Scientist: The target is a cyclic-phosphate processing Receiver domain-containing protein: MKVFLDDERATPEGWVRTYWPEEVIALLENGQVTELSLDHDLGDDAHGTGYTVLLWLEEQVATRGFVPPLLKVHSANSSARVKMEAAIASIARLAGRMG

The starting binder is a nanobody: EVQLVESGGGVVQPGGSLRLSCAASGFTISDYIMYWYRQAAGIERELIASIYENGFIIYVDSVKGRFTISRDNSENTMYLQMNSLRAEDTGLYYCAAIGLAGGRKYEYWGQGTLVTVSS

Backbone model:
Amino acid sequence: MKVFLDDERATPEGWVRTYWPEEVIALLENGQVTELSLDHDLGDDAHGTGYTVLLWLEEQVATRGFVPPLLKVHSANSSARVKMEAAIASIARLAGRMG
Amino acid sequence: EVQLVESGGGVVQPGGSLRLSCAASGFTISDYIMYWYRQAAGIERELIASIYENGFIIYVDSVKGRFTISRDNSENTMYLQMNSLRAEDTGLYYCAAIGLAGGRKYEYWGQGTLVTVSS
């Protein structure tokens, strides 16, 4: 399944909508997520952001050999996008070492 | 007026069962993603289960096989059947609803119902 994390934008056709990081994490743990597109700003940073998901993924790839989905960022927040893209690159490197 | 009202909490022995209800008014639950969260003392609120508009269901690993989420759209009510209860299931159980309408997010929370599993 393709998973979309966003609190405002319309869900793309064929994608599953999520509103908060813990929903994405539960779906990832169920093992059928093939593609994940993340916004950063979800309306309450104390509850979490799209970066929260990437930090969790990085840890799971590094510690358990979790196989990550295809990762995309669709945030308009340029500072957040830079950090999120760096995390995605880190996840890809970690996942490549598990080969 | 939008309301979510949880009920069905109580005191139960380990191994027992409870059925929680989340009665919704002011919106149609089948248009929203519906959630159960719980919060034990001194711990952050955690997601337990969700049911999507199309009926797709997610459980977190700690409750799989023991808890069952369901809804009755004609009663505008969501349920959580909790079986094989353990002391660590003790906490305040909240229902929540999130949806988009007219380009806006709507997010509603109940006030919670207390579940105590005492040995």

Where do they meet?

Colleague: Around target Tyr19 and a helix bearing Glu22, Glu23 and Leu27. Binder Ile33, in CDR1, joins CDR3 against that tyrosine, while CDR2 covers target Val16, Ala26 and Leu27. Binder Tyr35 and Tyr37 hydrogen-bond to the two glutamates. All structures and outcomes here are computed predictions about the interface, not measurements.

Scientist: Binder Ile98 rests on target Tyr19, which binder Gly99 just grazes. Is I98L/G99I a predicted improvement or regression?

Colleague: A large regression, with no reliable bound structure. Replacing glycine with a branched side chain may distort CDR3, though either mutation could be responsible.

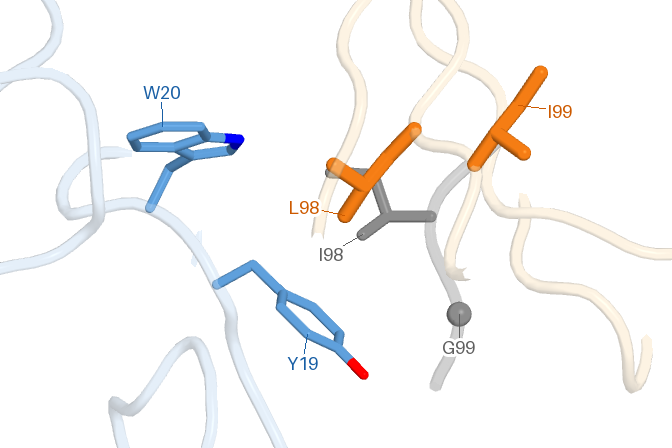
I98L/G99I beside target Tyr19 and Trp20, with old side chains gray, new ones orange and target residues blue. The close-ups each come from a single predicted structure, whose polar contacts are dashed; the text goes by what most predictions agree on, which may be fewer bonds.

Scientist: Binder Ile33 and Ile98 both lie against target Tyr19. Is predicted binding gained or reduced with I33R/I98L?

Colleague: Gained, so this becomes the incumbent, the design that mutants are built on and compared with. Arg33 keeps the Tyr19 contact, forms a salt bridge with target Glu23 and hydrogen-bonds to the backbone of target Arg17, a bond binder Tyr52 gives up. Leu98 reaches target Tyr19 and Trp20. Charge pairing and broader packing plausibly both help.

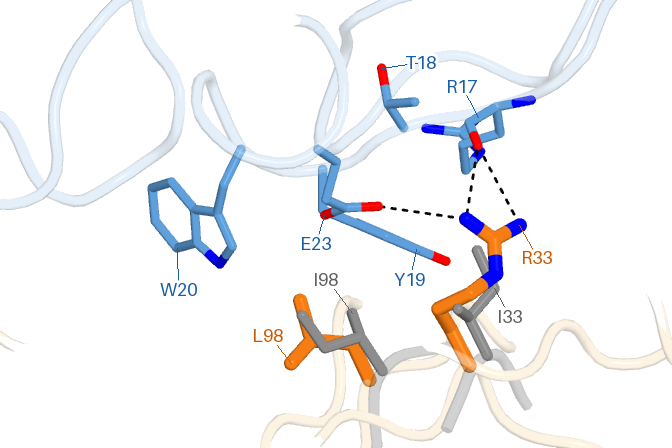
I33R/I98L with target Arg17, Tyr19, Trp20 and Glu23.

Scientist: Binder Tyr52 meets target Val16, and binder Leu100 lies against target Asp7, Arg17 and Tyr19. What would you expect from Y52M/L100F?

Colleague: Much weaker binding, likely. No convincing complex emerges. Methionine may miss the ring's packing, or phenylalanine may crowd the space leucine fills.

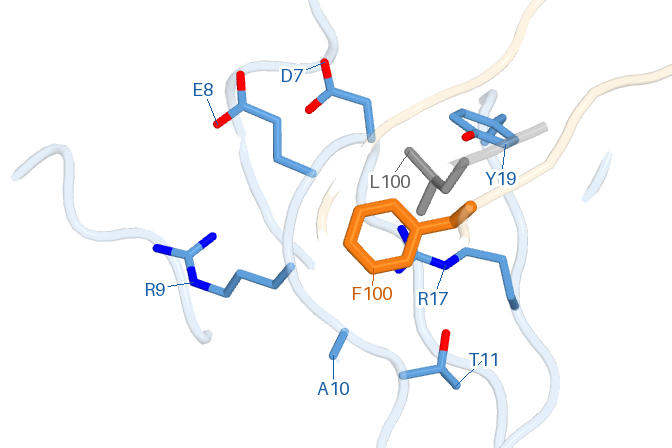
L100F with target Asp7, Glu8, Arg17 and Tyr19.

Scientist: R33N/F56R replaces the arginine spanning target Arg17, Tyr19 and Glu23, and the phenylalanine on target Leu27. Which way does predicted binding move?

Colleague: Sharply downward, leaving the binder's placement uncertain. Asparagine is short and cannot form a salt bridge, while Arg56 would put charge near a hydrophobic surface. Either could hurt.

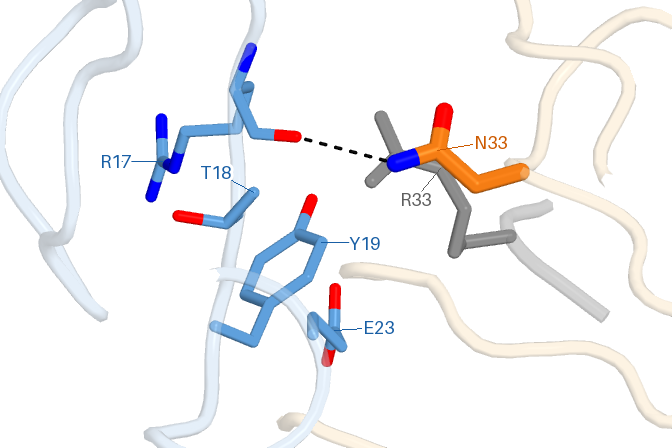
R33N with target Arg17, Tyr19 and Glu23.

Scientist: Binder Lys105 pairs with target Asp7 and hydrogen-bonds to the backbone of target Leu42. Y52A/K105T removes it, along with the ring on target Val16. Does that improve on the incumbent?

Colleague: It is predicted to be far worse, without a dependable pose. Both replacements are shorter and may fail to reach their partners, and threonine lacks the charge.

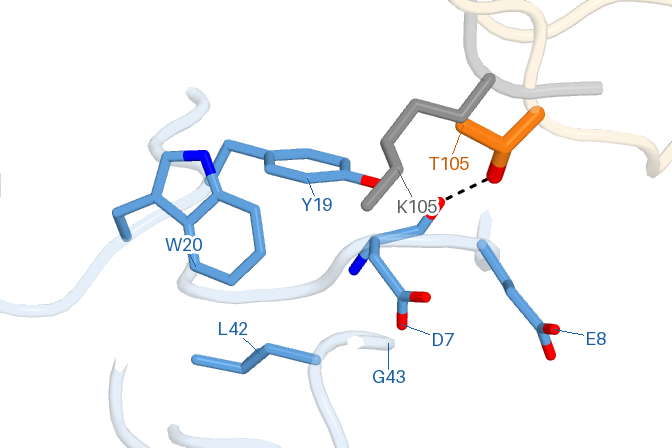
K105T with target Asp7, Tyr19 and Leu42.

Scientist: F56S/L100N changes the residues on target Leu27 and on target Asp7, Arg17 and Tyr19. Is binding gained or reduced?

Colleague: Greatly reduced in the prediction, and the new contacts can't be trusted. Trading two hydrophobic side chains for small polar ones probably sacrifices buried surface.

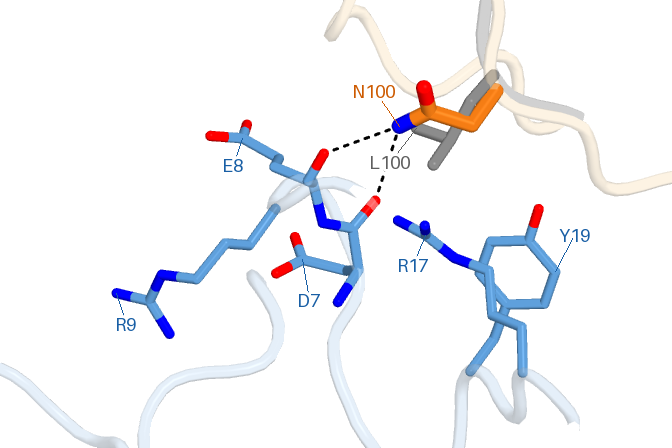
L100N with target Asp7, Arg17 and Tyr19.

Scientist: What would you expect from F56S/K105H, which alters the contacts with target Leu27, Asp7 and Leu42?

Colleague: Expect far weaker binding, again with no settled arrangement. Histidine is shorter than lysine and mostly neutral, so it may pair poorly with Asp7. But F56S is shared with the previous mutant and could account for both losses.

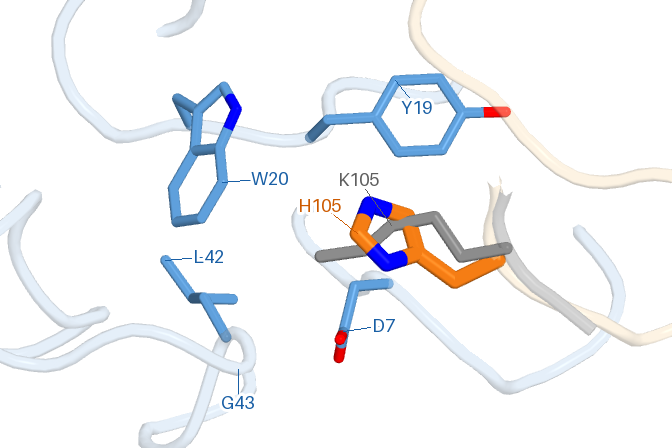
K105H laid onto the earlier design's pose, with target Asp7, Tyr19 and Leu42.

Scientist: Y52F/F56L trims the CDR2 residues on target Val16 and Leu27. Which direction does modelled binding move?

Colleague: Upward, giving a new incumbent. Phe52 stays on Val16, and Leu56 only brushes Val16 and Leu27, while binder Ile58 gains packing against target Glu23 and Ala26. Slightly smaller, hydrophobic side chains may let the loop settle closer, though neither mutation can be credited alone.

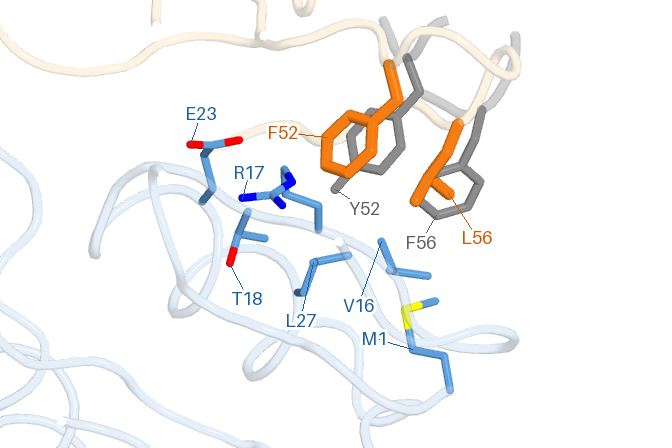
Y52F/F56L with target Val16, Glu23 and Leu27.

Scientist: Binder Arg33 still engages target Arg17, Tyr19 and Glu23. Is R33W an improvement or a regression?

Colleague: A large predicted regression, with no credible docking arrangement. Tryptophan cannot supply the salt bridge, and its rigid bulk may not fit where arginine bends.

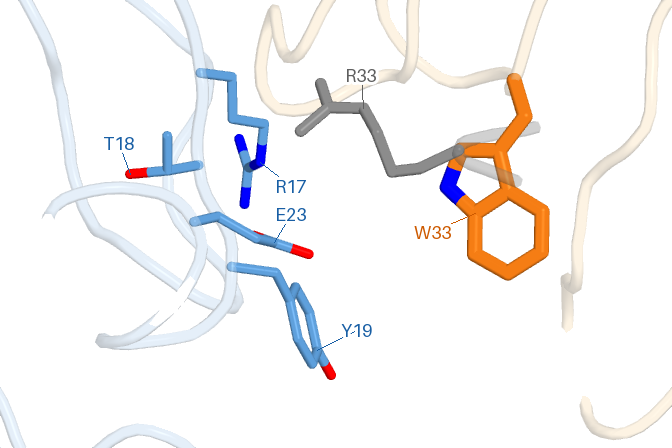
R33W with target Arg17, Tyr19 and Glu23.

Scientist: Binder Phe52 sits on target Val16, whereas binder Ile57 has no consistent target contact. Is predicted binding gained or reduced with F52L/I57T?

Colleague: Reduced. Leu52 scarcely reaches Val16, and Thr57 makes no lasting contact either. Thinner packing at position 52 is a plausible cause.

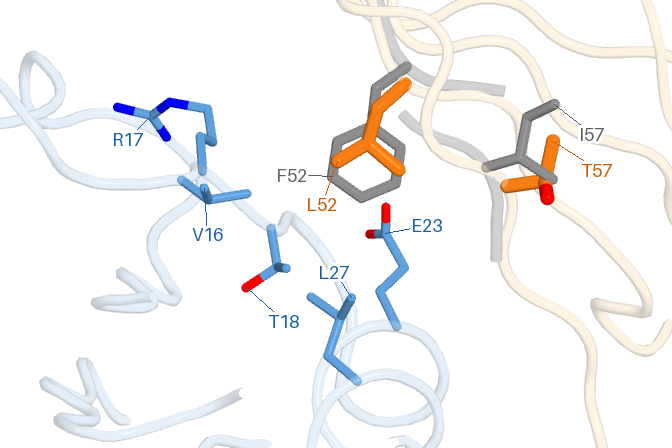
F52L/I57T with target Val16, Thr18 and Leu27.

Scientist: What would you expect if R33Q replaced the arginine touching target Arg17, Tyr19 and Glu23?

Colleague: Much weaker binding, probably. Gln33 still lies against Tyr19 and hydrogen-bonds to Glu23, but the salt bridge and the bond to Arg17's backbone are gone. Since this is a single mutation, it suggests that a neutral hydrogen-bond donor cannot replace arginine's charge and reach.

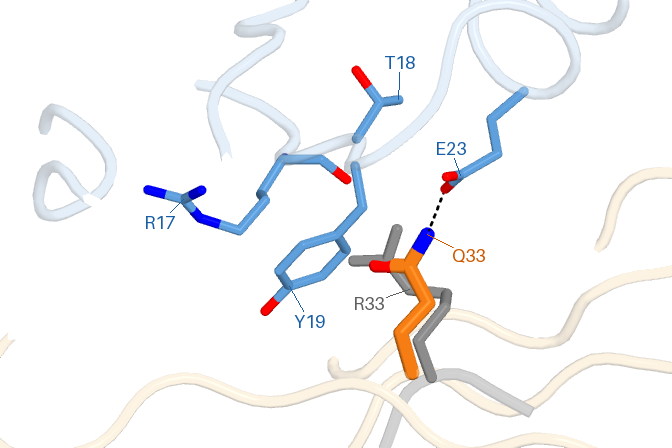
R33Q with target Arg17, Tyr19 and Glu23.

Scientist: Binder Tyr35 presses against and hydrogen-bonds to target Glu23, and binder Leu56 skims target Val16 and Leu27. Where does predicted binding move with Y35W/L56Y?

Colleague: Hardly anywhere, so the incumbent stays. Trp35 keeps the hydrogen bond and adds packing on target Tyr19 and Trp20, and Tyr56 meets target Met1 and Leu27. Binder Ile58 loses target Ala26, however, so gains and losses may cancel.

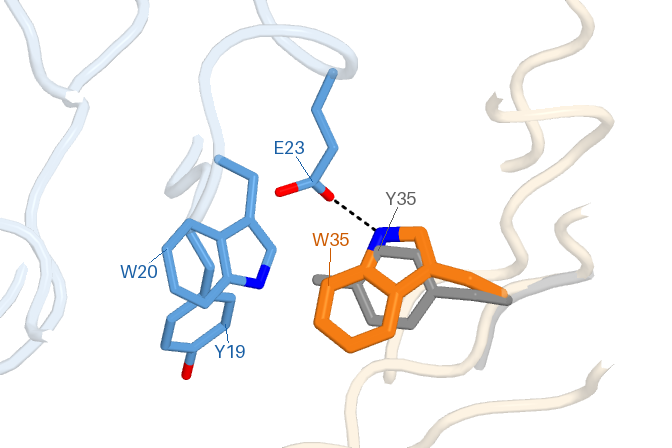
Y35W with target Tyr19, Trp20 and Glu23.

Scientist: I57T alone changes a CDR2 residue with no regular partner on the target. Improvement or regression?

Colleague: A predicted improvement, and the new incumbent. Thr57 has no regular partner either, so direct contacts don't explain it. Elsewhere, binder Tyr35 and Leu47 gain target Trp20 as binder Leu98 loses it, and binder Tyr37 trades target Glu22 for His47, suggesting a small shift in seating. This also points to F52L as the liability in F52L/I57T.

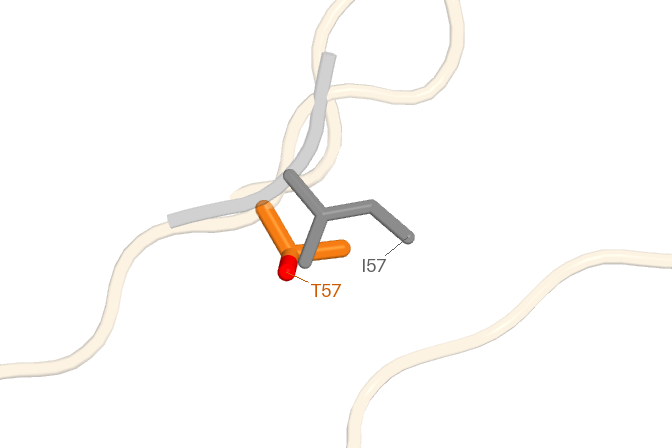
I57T, with no target residue close enough to draw.

Scientist: Binder Phe52 now covers target Val16, Thr18 and Leu27, and binder Arg33 retains target Arg17, Tyr19 and Glu23. Is binding gained or reduced with R33Q/F52K?

Colleague: The prediction has it heavily reduced. Lys52 takes over the Glu23 salt bridge, both new residues hydrogen-bond to Arg17's backbone, and Gln33 rests against Arg17 and Tyr19. Relocating the charge apparently cannot make up for losing both the arginine and the ring's hydrophobic packing.

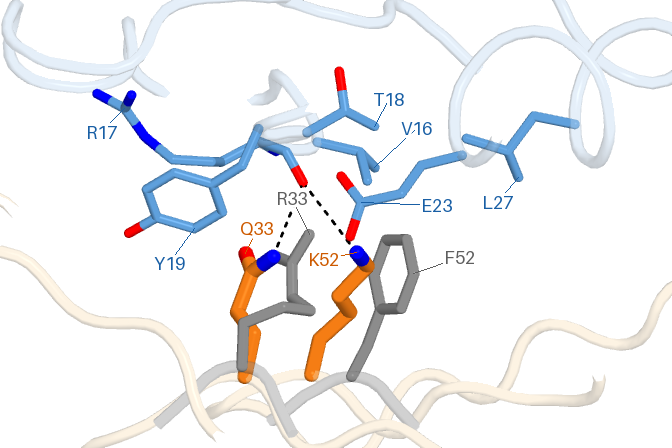
R33Q/F52K with target Val16, Arg17, Tyr19 and Glu23.

Scientist: Binder Tyr35 contacts target Trp20 and hydrogen-bonds to target Glu23, while binder Tyr59 grazes target Ala26. What would you expect from Y35E/Y59A?

Colleague: Expect much weaker binding. Glu35 puts negative charge right beside Glu23, and Ala59 has no stable contact. Repulsion is the likeliest reason, although removing Tyr59 may contribute.

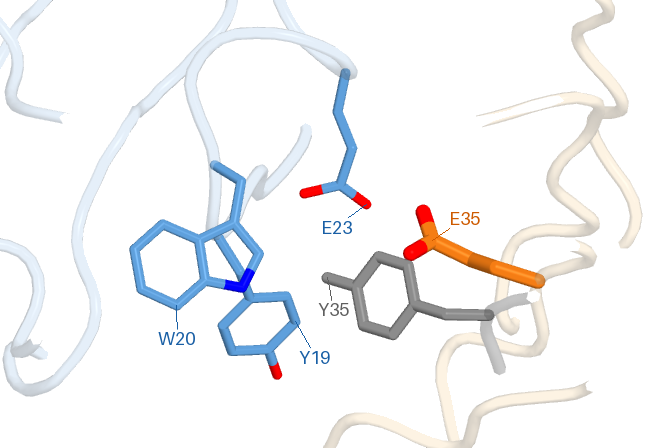
Y35E with target Tyr19, Trp20 and Glu23.

Scientist: R33T/L98I changes two residues on target Tyr19, including the arginine bonded to target Arg17 and Glu23. Which way does computed binding move?

Colleague: Steeply downward. Ile98 still packs against Tyr19, but Thr33 only grazes Tyr19 and Glu23. Losing arginine's polar contacts probably matters most, consistent with R33Q.

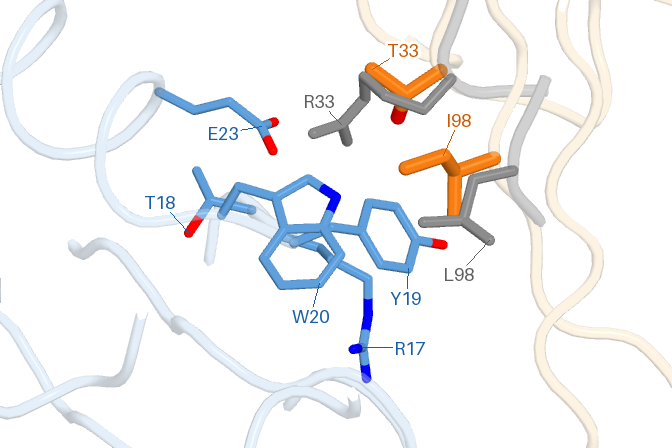
R33T/L98I with target Arg17, Tyr19, Trp20 and Glu23.

Scientist: Binder Gly99, in CDR3, lightly touches target Tyr19. Is G99D an improvement or a regression over the incumbent?

Colleague: A large predicted regression. Asp99 finds no steady partner, and binder Leu100 loses target Asp7 amid other contact shifts. Together with the mutant containing G99I, this suggests that the loop needs glycine's small size or backbone freedom.

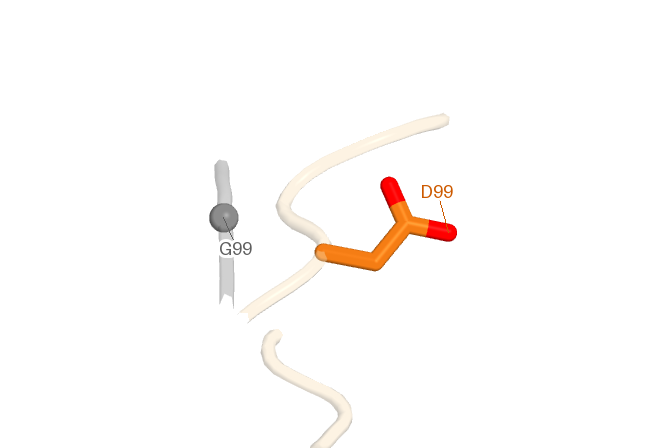
G99D, with the old binder laid onto the new pose and no target residue close enough to draw.

Scientist: Which design comes out best overall?

Colleague: The one carrying I33R/Y52F/F56L/I57T/I98L. Its interface is confidently modelled, and it is predicted to bind far better than the start: EVQLVESGGGVVQPGGSLRLSCAASGFTISDYRMYWYRQAAGIERELIASIFENGLTIYVDSVKGRFTISRDNSENTMYLQMNSLRAEDTGLYYCAALGLAGGRKYEYWGQGTLVTVSS

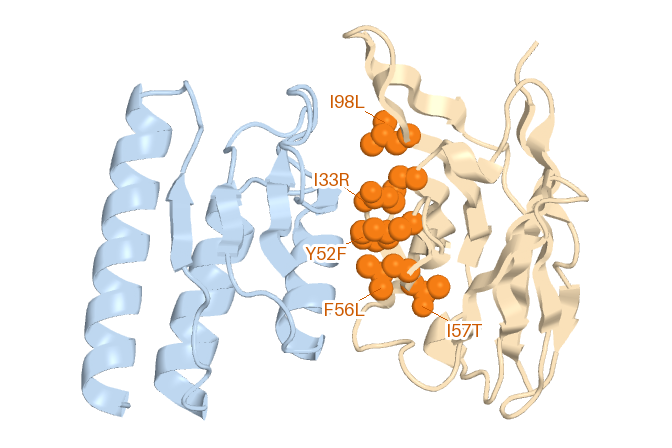
The final complex, with the target pale blue, the binder pale orange and side chains that differ from the start as orange spheres.

Scientist: So what does this target want from a binder?

Colleague: Most clearly, the predictions favor arginine at binder position 33, joining target Glu23, Tyr19 and the Arg17 backbone. Around it, they favor an aromatic hydrogen-bond donor at 35, phenylalanine at 52 over target Val16 and Leu27, and leucines at 98 and 100 against target Tyr19, with glycine between them. Binder Lys105 complements target Asp7, though the evidence for most of these supporting positions comes from paired mutations. Binder Ile58 packs along the target helix, position 56 appears to accept several sizeable, largely hydrophobic residues, and threonine at 57 seems to help indirectly.

The predictions argue against removing or relocating the charge at 33, putting an acid beside target Glu23, replacing binder Gly99, or swapping hydrophobic contacts for small polar or charged side chains.